Student: The target is a transcriptional regulator of the Lrp/AsnC family from the TACK group of archaea, and the sequence may be only one of its domains.
Target: MEEKIVAYALLNISVGKEYDVINKLNTIENVAEAHIVYGEYDVVIKIEAPTLKSLEKTVMAIRKIPGVIRSTTLIST
The binder is a nanobody, numbered straight along the chain shown.
Starting nanobody: QVQLQESGGGLVQAGGSLRLSCAASGHTLSKQTVGWFRQAPGKEREFVGAIDPRNGRTSYADSVKDRFTISRDNAKNTVYLEMNNLKPEDTAVYYCAANRFVVSNPDDSELWAYWGQGTQVTVSS

The predicted pose of the binder on its target:
Amino acid sequence: MEEKIVAYALLNISVGKEYDVINKLNTIENVAEAHIVYGEYDVVIKIEAPTLKSLEKTVMAIRKIPGVIRSTTLIST
Amino acid sequence: QVQLQESGGGLVQAGGSLRLSCAASGHTLSKQTVGWFRQAPGKEREFVGAIDPRNGRTSYADSVKDRFTISRDNAKNTVYLEMNNLKPEDTAVYYCAANRFVVSNPDDSELWAYWGQGTQVTVSS
């Protein structure tokens, strides 16, 4: 049985950059969903990665997107 | 690089049926969220429906619910929009769009990265 690691990246994004960040996610592997939300965070990204190493690469790529102020990652059990 | 091509548009009588196709080159639609939009003359582009690549779940705008069906043929790398019981108000240019992931606000056209050129559907009374 194949298993994927599920994680959620919680992002704060610079004002007016939400669409740019969401569109840039199309270049990043392992992104399954993107949700524009209200509250403490601006966007929640669901990540499905085959290994912890690939999860780390995905998280680092998201953090590099211009407009991402902060990224907090929660790994699902 | 990513290219989407709609086909299957044309003239059809009210009450009739039509099937649109969205084919891709340069990527695999079975791993992409595919959506359909339409734009009637003088109106804003409007969301029609979408299909989730992982579970096959579909969603539809209220105006087409129960009349339109989105399906996927992975062997042909193609997504279809089956339109039944067509009405004159369904007349529009129909566009397919794609993303590599699911967005929570599919009706917001600015959240879709890849677009086709459109195909005309005309429903006569």
Where does it sit?

Tutor: On a patch of the target made from a helix (Tyr19, Ile22, Asn23, Leu25, Asn26, Thr27), the loop after it (Ile28, Glu29, Val31) and a strand (Ala32 to Ile36). The patch is mostly greasy, with polar spots at Tyr19, Asn23 and Asn26 and a negative charge at Glu33. The binder reaches it mainly with CDR3, residues 99 to 114 here, while Arg54 in CDR2 forms salt bridges with the target's Glu33 and Glu48. One caution: the structures and the outcomes alike are computed, the outcomes from how a structure prediction model rates the interface, and no experiment has confirmed any of them.

Student: First step. How would serine 104 to glutamine plus leucine 111 to phenylalanine change the interaction with the target?

Tutor: It is predicted to weaken it, so the incumbent stays. Ser104 pairs backbone to backbone with the target's Ala34 and touches His35; Leu111 rests against Tyr19, Ile22 and Ile36. The model settles on no trustworthy placement for the variant. Both new side chains are larger, so crowding is a plausible reason, but the two mutations can't be separated.

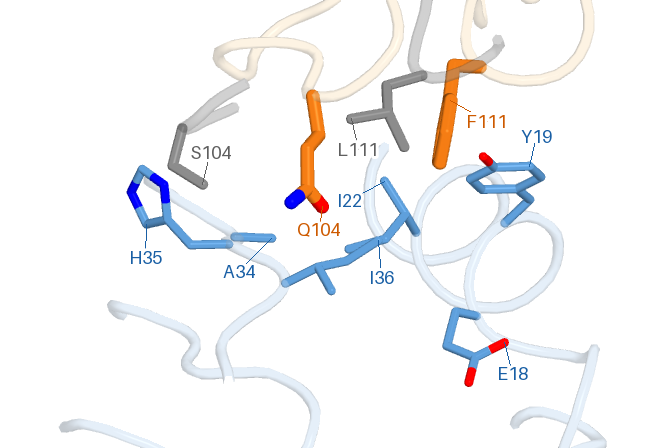
Leucine 111 to phenylalanine and serine 104 to glutamine, with the old side chains in gray, the new ones in orange and target residues including Tyr19, Ile22, Ala34 and His35 in blue. Here and below, any dashes link polar atoms that lie close in one sampled model; the description keeps to bonds found in a majority of the models.

Student: Next, predict the outcome of asparagine 105 to aspartate with tyrosine 114 to phenylalanine on complex formation with the target.

Tutor: Complex formation is predicted to be disfavoured, and the incumbent is kept. Asn105 has no steady contact with the target, and Tyr114 lies against Asn26, which a phenylalanine could also do. The variant's own pose is too uncertain to read, so the contacts don't explain this loss.

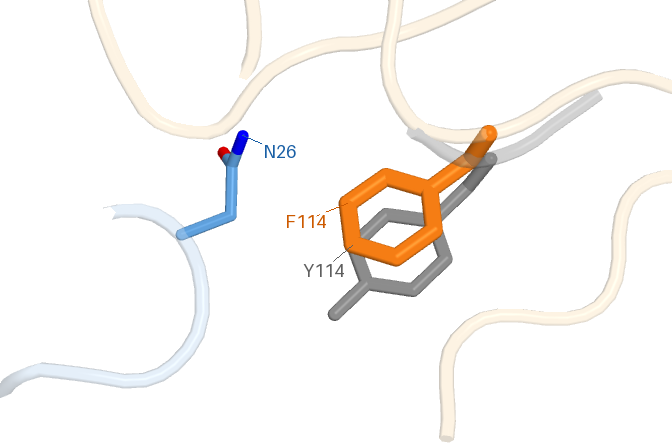
Tyrosine 114 to phenylalanine, beside the target's Asn26.

Student: Does the variant with arginine 54 to lysine and serine 104 to leucine bind the target less well than the incumbent?

Tutor: Yes, less well, by the prediction; neither mutation is carried forward. Lysine keeps the positive charge that Arg54 offers Glu33 and Glu48, though the target's Lys46 is an unfavourable neighbour for either. At 104, a bulky greasy leucine replaces a small polar serine next to Ala34 and His35, which may be what hurts. With no reliable pose for the pair, that stays a guess.

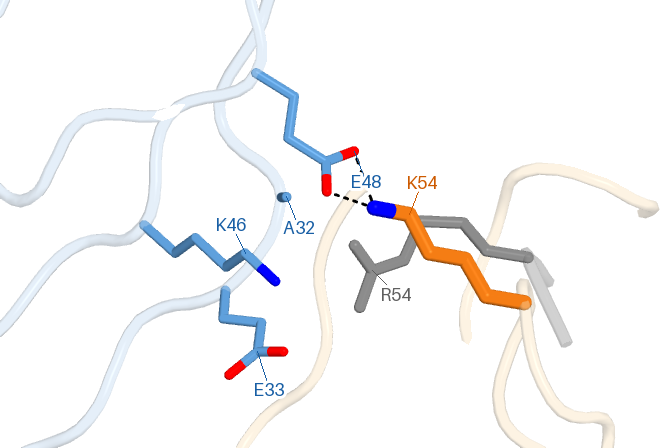
Arginine 54 to lysine, near the target's Glu33, Lys46 and Glu48.

Student: Is the variant with arginine 100 to alanine and phenylalanine 101 to isoleucine going to bind the target worse?

Tutor: Yes, worse, as modelled, so the incumbent stands. Arg100 hydrogen bonds to Asn26 through its own backbone, and its side chain reaches Asn26's backbone. Phe101 covers a broad stretch from Ile22 to Ala34. The new contacts can't be read with confidence. Alanine has no polar group to replace arginine's side-chain hydrogen bond, which may contribute, but the isoleucine came along too.

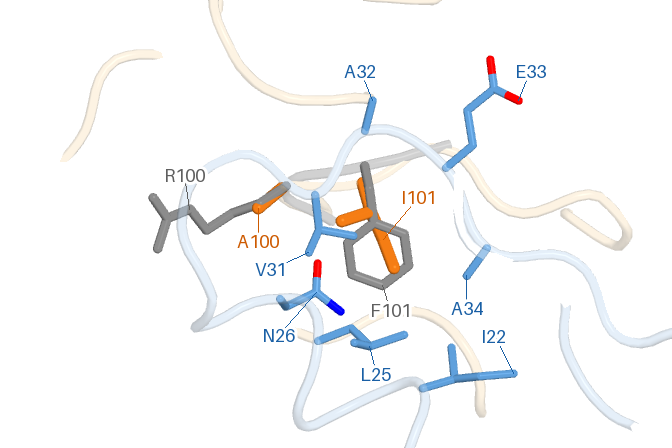
Phenylalanine 101 to isoleucine and arginine 100 to alanine, with target residues including Leu25, Asn26, Val31 and Ala34.

Student: Would glutamate 110 to arginine, on its own, strengthen how the binder grips the target?

Tutor: Yes, it is predicted to strengthen binding, and this variant becomes the incumbent. Glu110 lies against Tyr19 and hydrogen bonds to Asn23 through its backbone. Arg110 keeps both contacts and adds a hydrogen bond to Tyr19. The likely reason is that arginine's long, polar side chain can lie along the tyrosine and hydrogen bond to it as well.

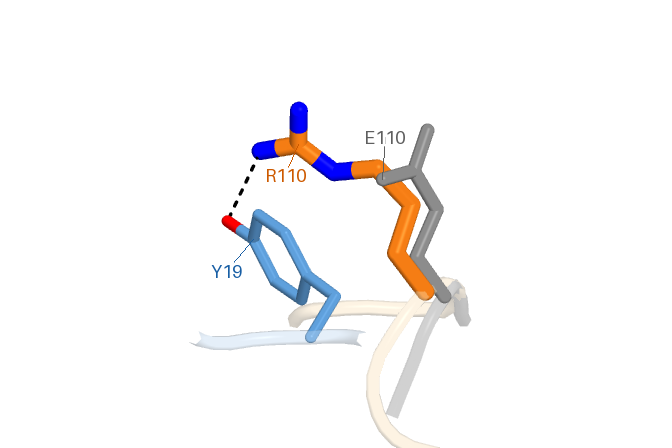
Glutamate 110 to arginine, at the target's Tyr19.

Student: Arginine 100 to valine with serine 104 to lysine: keep or toss, binding-wise?

Tutor: Toss; binding is predicted to worsen by a large margin, and the incumbent holds. Valine, like alanine before it, can't make the side-chain hydrogen bond to Asn26's backbone, which probably matters. Lysine also puts a long charged chain where Ser104 sat by Ala34 and His35. The variant has no dependable pose, so the blame can't be divided.

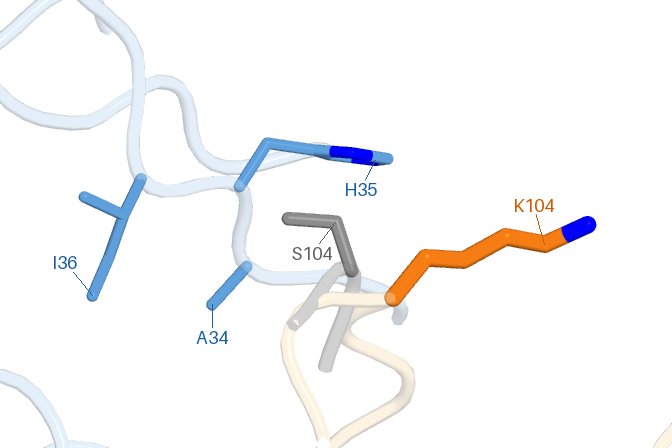
Serine 104 to lysine, laid onto the earlier design's pose, near the target's Ala34, His35 and Ile36.

Student: How would arginine 54 to tyrosine plus valine 103 to tyrosine change the interaction with the target?

Tutor: It is predicted to weaken it severely, so both are dropped. In the incumbent, Arg54 forms its salt bridge with Glu33 alone, and Val103 only grazes Ala34. Tyrosine 54 has no positive charge for Glu33, a likely cost. Tyrosine 103 is also much bigger than valine, and no clear pose shows which change does the damage.

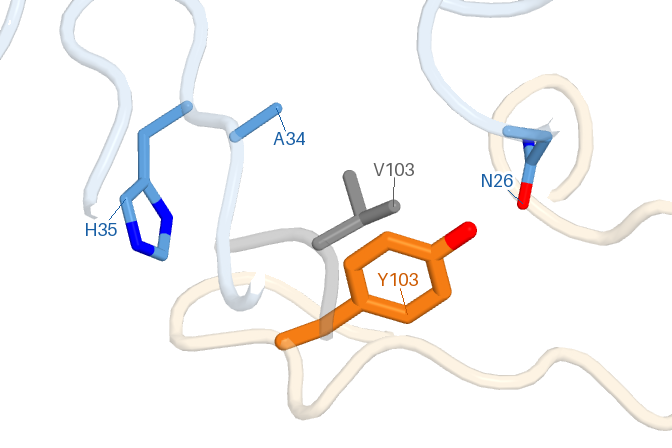
Valine 103 to tyrosine, near the target's Asn26, Ala34 and His35.

Student: Predict the outcome of phenylalanine 101 to glutamine and leucine 111 to isoleucine on complex formation with the target.

Tutor: Complex formation is predicted to be strongly disfavoured; the incumbent remains. Phe101 sits among Ile22, Leu25, Val31 and Ala34, and a polar glutamine is probably a poor match for those greasy neighbours. Isoleucine is as greasy as leucine but shaped differently against Tyr19, Ile22 and Ile36. The model gives no firm pose, so its share is unknown.

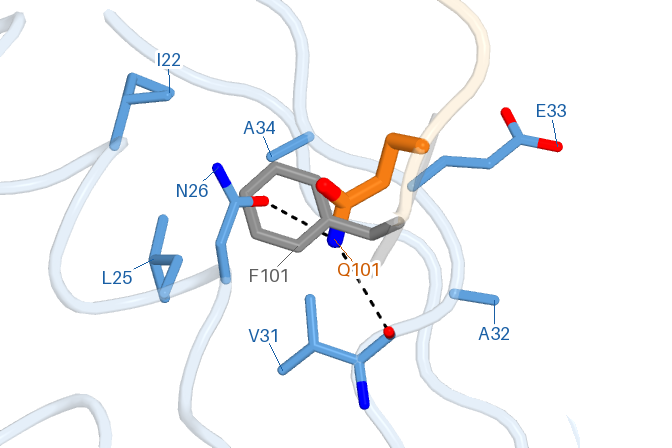
Phenylalanine 101 to glutamine, with target residues including Ile22, Leu25, Val31 and Ala34.

Student: Does the variant with arginine 54 to histidine and alanine 113 to valine bind the target less well than the incumbent?

Tutor: Yes, far less well, in the prediction, and nothing is carried forward. Arg54 contributes a full positive charge at Glu33, where histidine is usually mostly neutral. Ala113 sits against Asn26, and valine is bulkier there. Either could hurt, charge loss perhaps most simply, but the pose is unresolved and the pair hides the culprit.

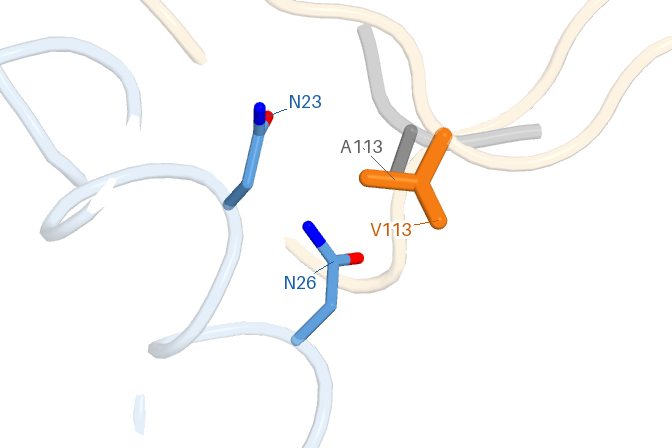
Alanine 113 to valine, beside the target's Asn23 and Asn26.

Student: Is the variant with valine 102 to tyrosine and serine 104 to phenylalanine going to bind the target worse?

Tutor: Yes, much worse, by the model's estimate, and the incumbent stays. Val102 pairs backbone to backbone with Ala32 and Ala34, and Ser104 does the same with Ala34. Two large aromatic rings arriving together may crowd that edge. Whether the pairing survives can't be told, since the predicted placement isn't trustworthy.

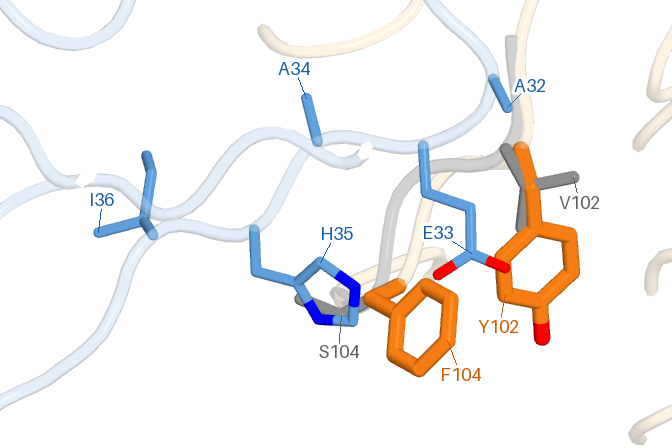
Valine 102 to tyrosine and serine 104 to phenylalanine, along the target's strand from Ala32 to Ile36.

Student: Would arginine 110 to valine with leucine 111 to arginine strengthen how the binder grips the target?

Tutor: No, it is predicted to weaken the grip greatly. The incumbent keeps Arg110, which hydrogen bonds to Tyr19, and Leu111, which nestles by Tyr19, Ile22 and Ile36. Valine can't make that side-chain hydrogen bond, a probable loss. The new arginine also brings charge to a greasy spot. With no clear pose, the effects stay tangled.

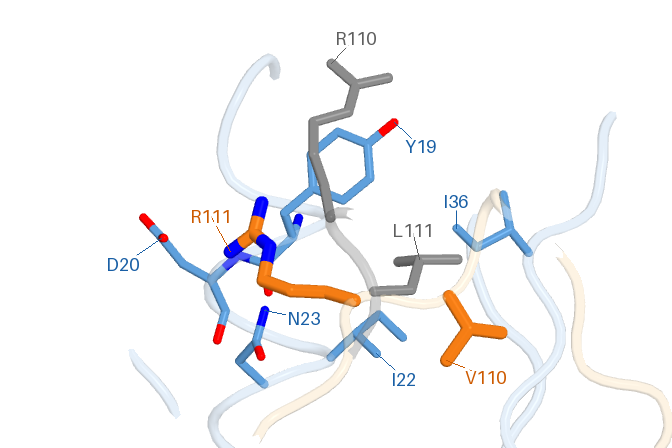
Leucine 111 to arginine and arginine 110 to valine, laid onto the earlier design's pose, near target residues including Tyr19, Ile22 and Asn23.

Student: Phenylalanine 101 to isoleucine, this time alone: keep or toss, binding-wise?

Tutor: Either; binding is predicted to be about unaffected, so the incumbent is retained. Ile101 still touches Leu25, Asn26, Val31 and Ala32, and its backbone gains a hydrogen bond to Asn26. It gives up Ile22, Glu33 and Ala34. Elsewhere, Arg100's side chain picks up the backbones of Leu25, Ile28 and Val31, while Arg54 leaves Glu33's surface and Ser104 loses its pairing with Ala34. Gains and losses seem to balance.

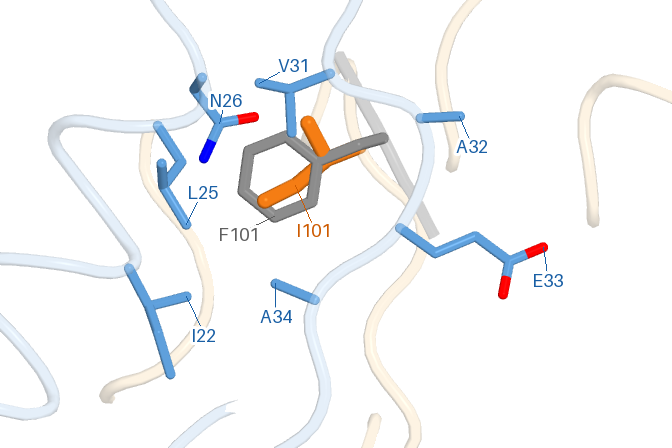
Phenylalanine 101 to isoleucine, with target residues including Ile22, Leu25, Asn26 and Val31.

Student: How would arginine 54 to serine plus arginine 100 to glycine change the interaction with the target?

Tutor: It is predicted to weaken it, so the incumbent stays. This time the pose is readable. Ser54 makes no steady contact, so the salt bridge to Glu33 is gone. Gly100 keeps the backbone hydrogen bond to Asn26 but not the side-chain one, and Asn99 no longer rests against Asn26. Losing two charged, polar side chains fits the drop, though their shares are unknown.

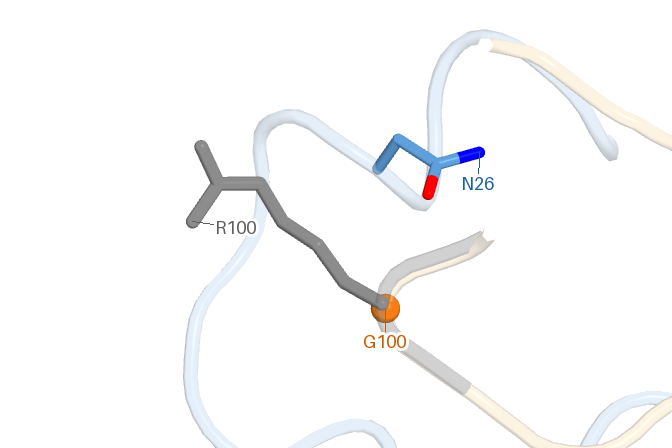
Arginine 100 to glycine, at the target's Asn26.

Student: Predict the outcome of aspartate 108 to glycine on complex formation with the target.

Tutor: Complex formation is predicted to be strongly disfavoured, and the incumbent holds. Asp108 hydrogen bonds to Tyr19 and lies against it. Glycine has no side chain to do either, which is the likely reason. The mutation is alone here, so the loss belongs to it, even though the variant's pose is unclear.

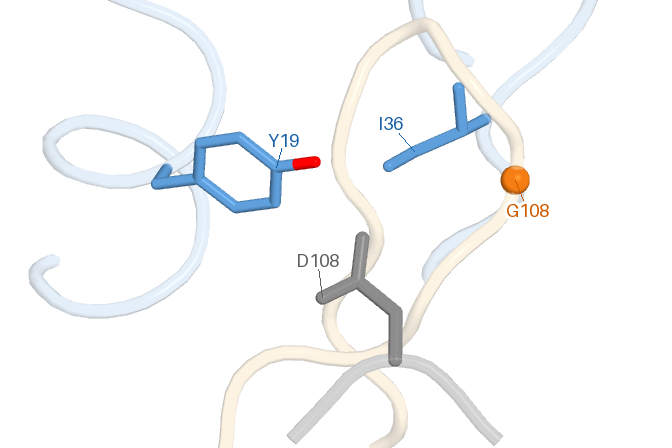
Aspartate 108 to glycine, laid onto the earlier design's pose, near the target's Tyr19 and Ile36.

Student: Does the phenylalanine 101 to tyrosine variant bind the target less well than the incumbent?

Tutor: Yes, less well, according to the prediction, so Phe101 stays. Tyr101 keeps every neighbour that Phe101 had and adds hydrogen bonds to Asn26 and to the backbone of Ile22. On contacts alone it looks richer, so they don't explain the result. A polar hydroxyl among greasy residues may carry a cost that a contact list misses.

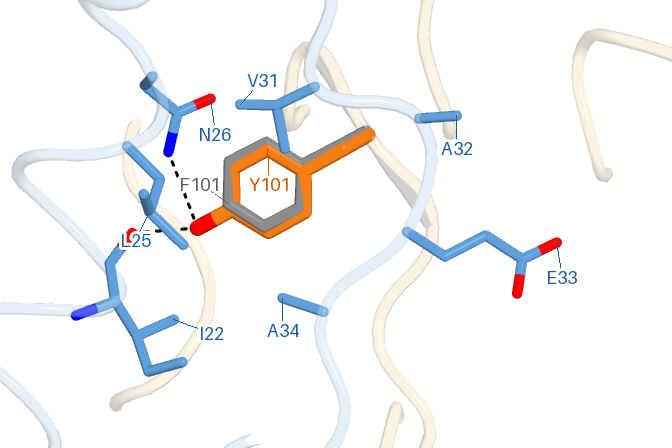
Phenylalanine 101 to tyrosine, with target residues including Ile22, Leu25, Asn26 and Ala34.

Student: Is the variant with glutamine 32 to tyrosine, in CDR1, and valine 102 to threonine going to bind the target worse?

Tutor: No, better, as predicted, and it becomes the incumbent. Residue 32 has no steady contact with the target before or after. Thr102 keeps the backbone pairing with Ala32 and Ala34. Arg54, meanwhile, loses its contact and salt bridge with Glu33, and its awkward closeness to Lys46. The contacts don't account for the gain, and neither mutation can claim it alone.

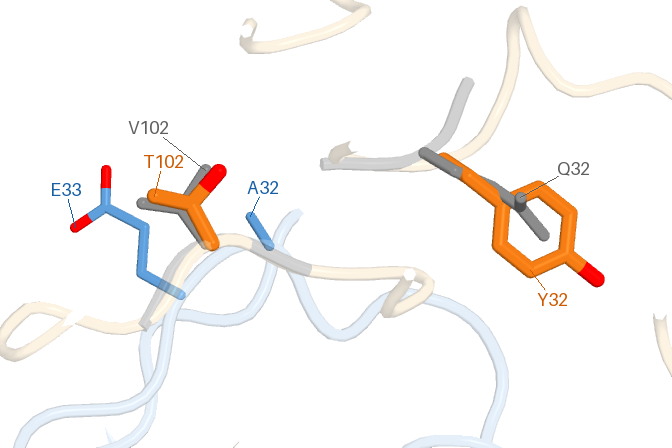
Valine 102 to threonine and glutamine 32 to tyrosine, near the target's Ala32 and Glu33.

Student: Would asparagine 99 to glycine with arginine 110 to tyrosine strengthen how the binder grips the target?

Tutor: No, it is predicted to weaken the grip greatly, and the incumbent is unchanged. Asn99 hydrogen bonds to Asn26 and rests on it; glycine has no side chain to do so, a likely part of the loss. Tyrosine also replaces the Arg110 that engages Tyr19 and Asn23. No reliable pose separates the two.

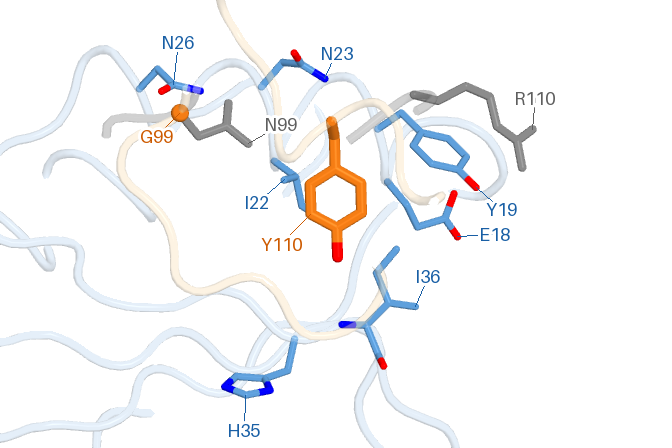
Arginine 110 to tyrosine and asparagine 99 to glycine, laid onto the earlier design's pose, near target residues including Tyr19, Asn23 and Asn26.

Student: Threonine 33 to histidine, in CDR1, with phenylalanine 101 to valine: keep or toss, binding-wise?

Tutor: Keep; binding is predicted to improve, and this is the new incumbent. Residue 33 touches nothing steadily in either version. Val101 lets go of Ile22 and Ala32 but stays on Leu25, Asn26, Val31 and Ala34, meets Glu33, and gains a backbone hydrogen bond to Asn26. Arg100's side chain now reaches the backbones of Leu25, Asn26 and Ile28. Asn99 and Ser104 lose some contacts. Perhaps a smaller greasy residue leaves room for Arg100, but histidine's part is unknown.

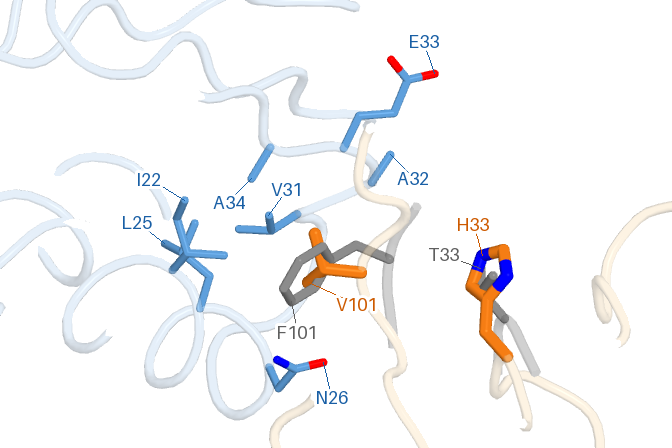
Phenylalanine 101 to valine and threonine 33 to histidine, with target residues including Leu25, Asn26, Val31 and Glu33.

Student: How would valine 103 to threonine change the interaction with the target?

Tutor: It likely wouldn't change it, by the prediction, so the incumbent keeps Val103. Both residues merely brush Ile22 and Ala34, with threonine also grazing His35. Asp108 gains contact with Tyr19, and Ala113's backbone a hydrogen bond to Asn23, yet the outcome hardly moves. A position this lightly engaged probably has little to give.

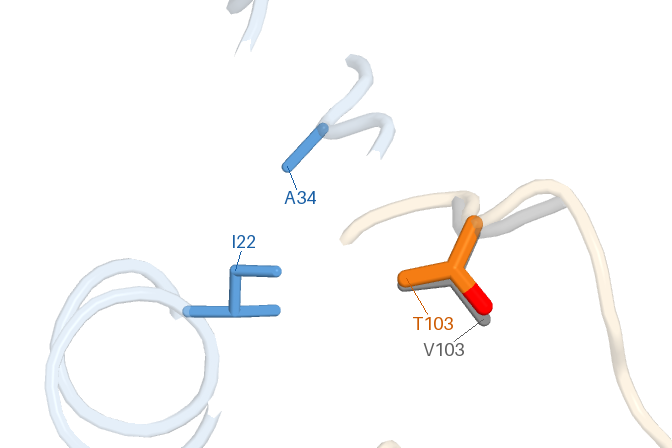
Valine 103 to threonine, near the target's Ile22 and Ala34.

Student: So which design ends up best?

Tutor: The incumbent with Tyr32, His33, Val101, Thr102 and Arg110, predicted to be far better than the start.
Final nanobody: QVQLQESGGGLVQAGGSLRLSCAASGHTLSKYHVGWFRQAPGKEREFVGAIDPRNGRTSYADSVKDRFTISRDNAKNTVYLEMNNLKPEDTAVYYCAANRVTVSNPDDSRLWAYWGQGTQVTVSS

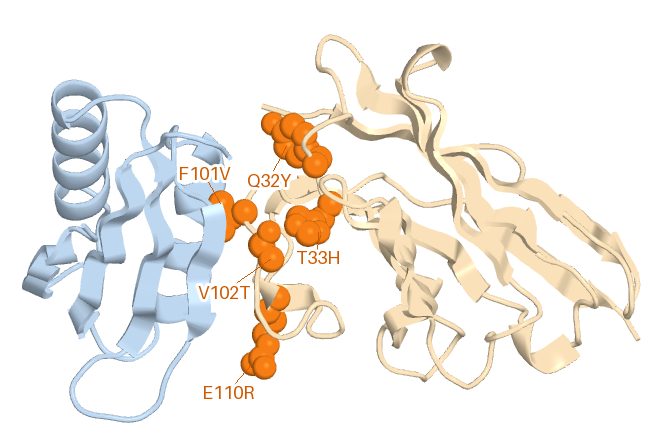
The whole final complex, with the target in pale blue, the binder in pale orange and the side chains that differ from the start as orange spheres.

Student: What, then, does this target want from a binder?

Tutor: The predictions favor a CDR3 that meets both ends of the patch. At Tyr19, keep Asp108, whose loss alone is very costly, and a long, polar arginine at 110, which helps on its own. Around Asn26, keep Asn99 and Arg100 for their hydrogen bonds; every replacement tried there loses, though always alongside another mutation.

At 101, favor a compact greasy side chain. Valine arrives in an improving pair and isoleucine alone is neutral, while tyrosine alone is worse and glutamine falls in a losing pair. At 111, leucine is the safe choice against Tyr19 and Ile22, since phenylalanine, isoleucine and arginine all appear only in losing pairs.

Along the strand, preserve the backbone pairing at 102, where threonine is accepted, and keep 104 small: glutamine, leucine, lysine and phenylalanine all sit in losing pairs. Be wary of bulk at 103 and 113 too, on thinner evidence.

Arg54 stays unsettled. Every replacement comes in a losing pair, yet a better design does without its salt bridge. The CDR1 changes come with gains but touch nothing, so their value is unproven. Above all, avoid stripping the polar side chains that serve Tyr19 and Asn26, and avoid putting polar groups into the greasy middle; a longer list of contacts doesn't guarantee a better prediction.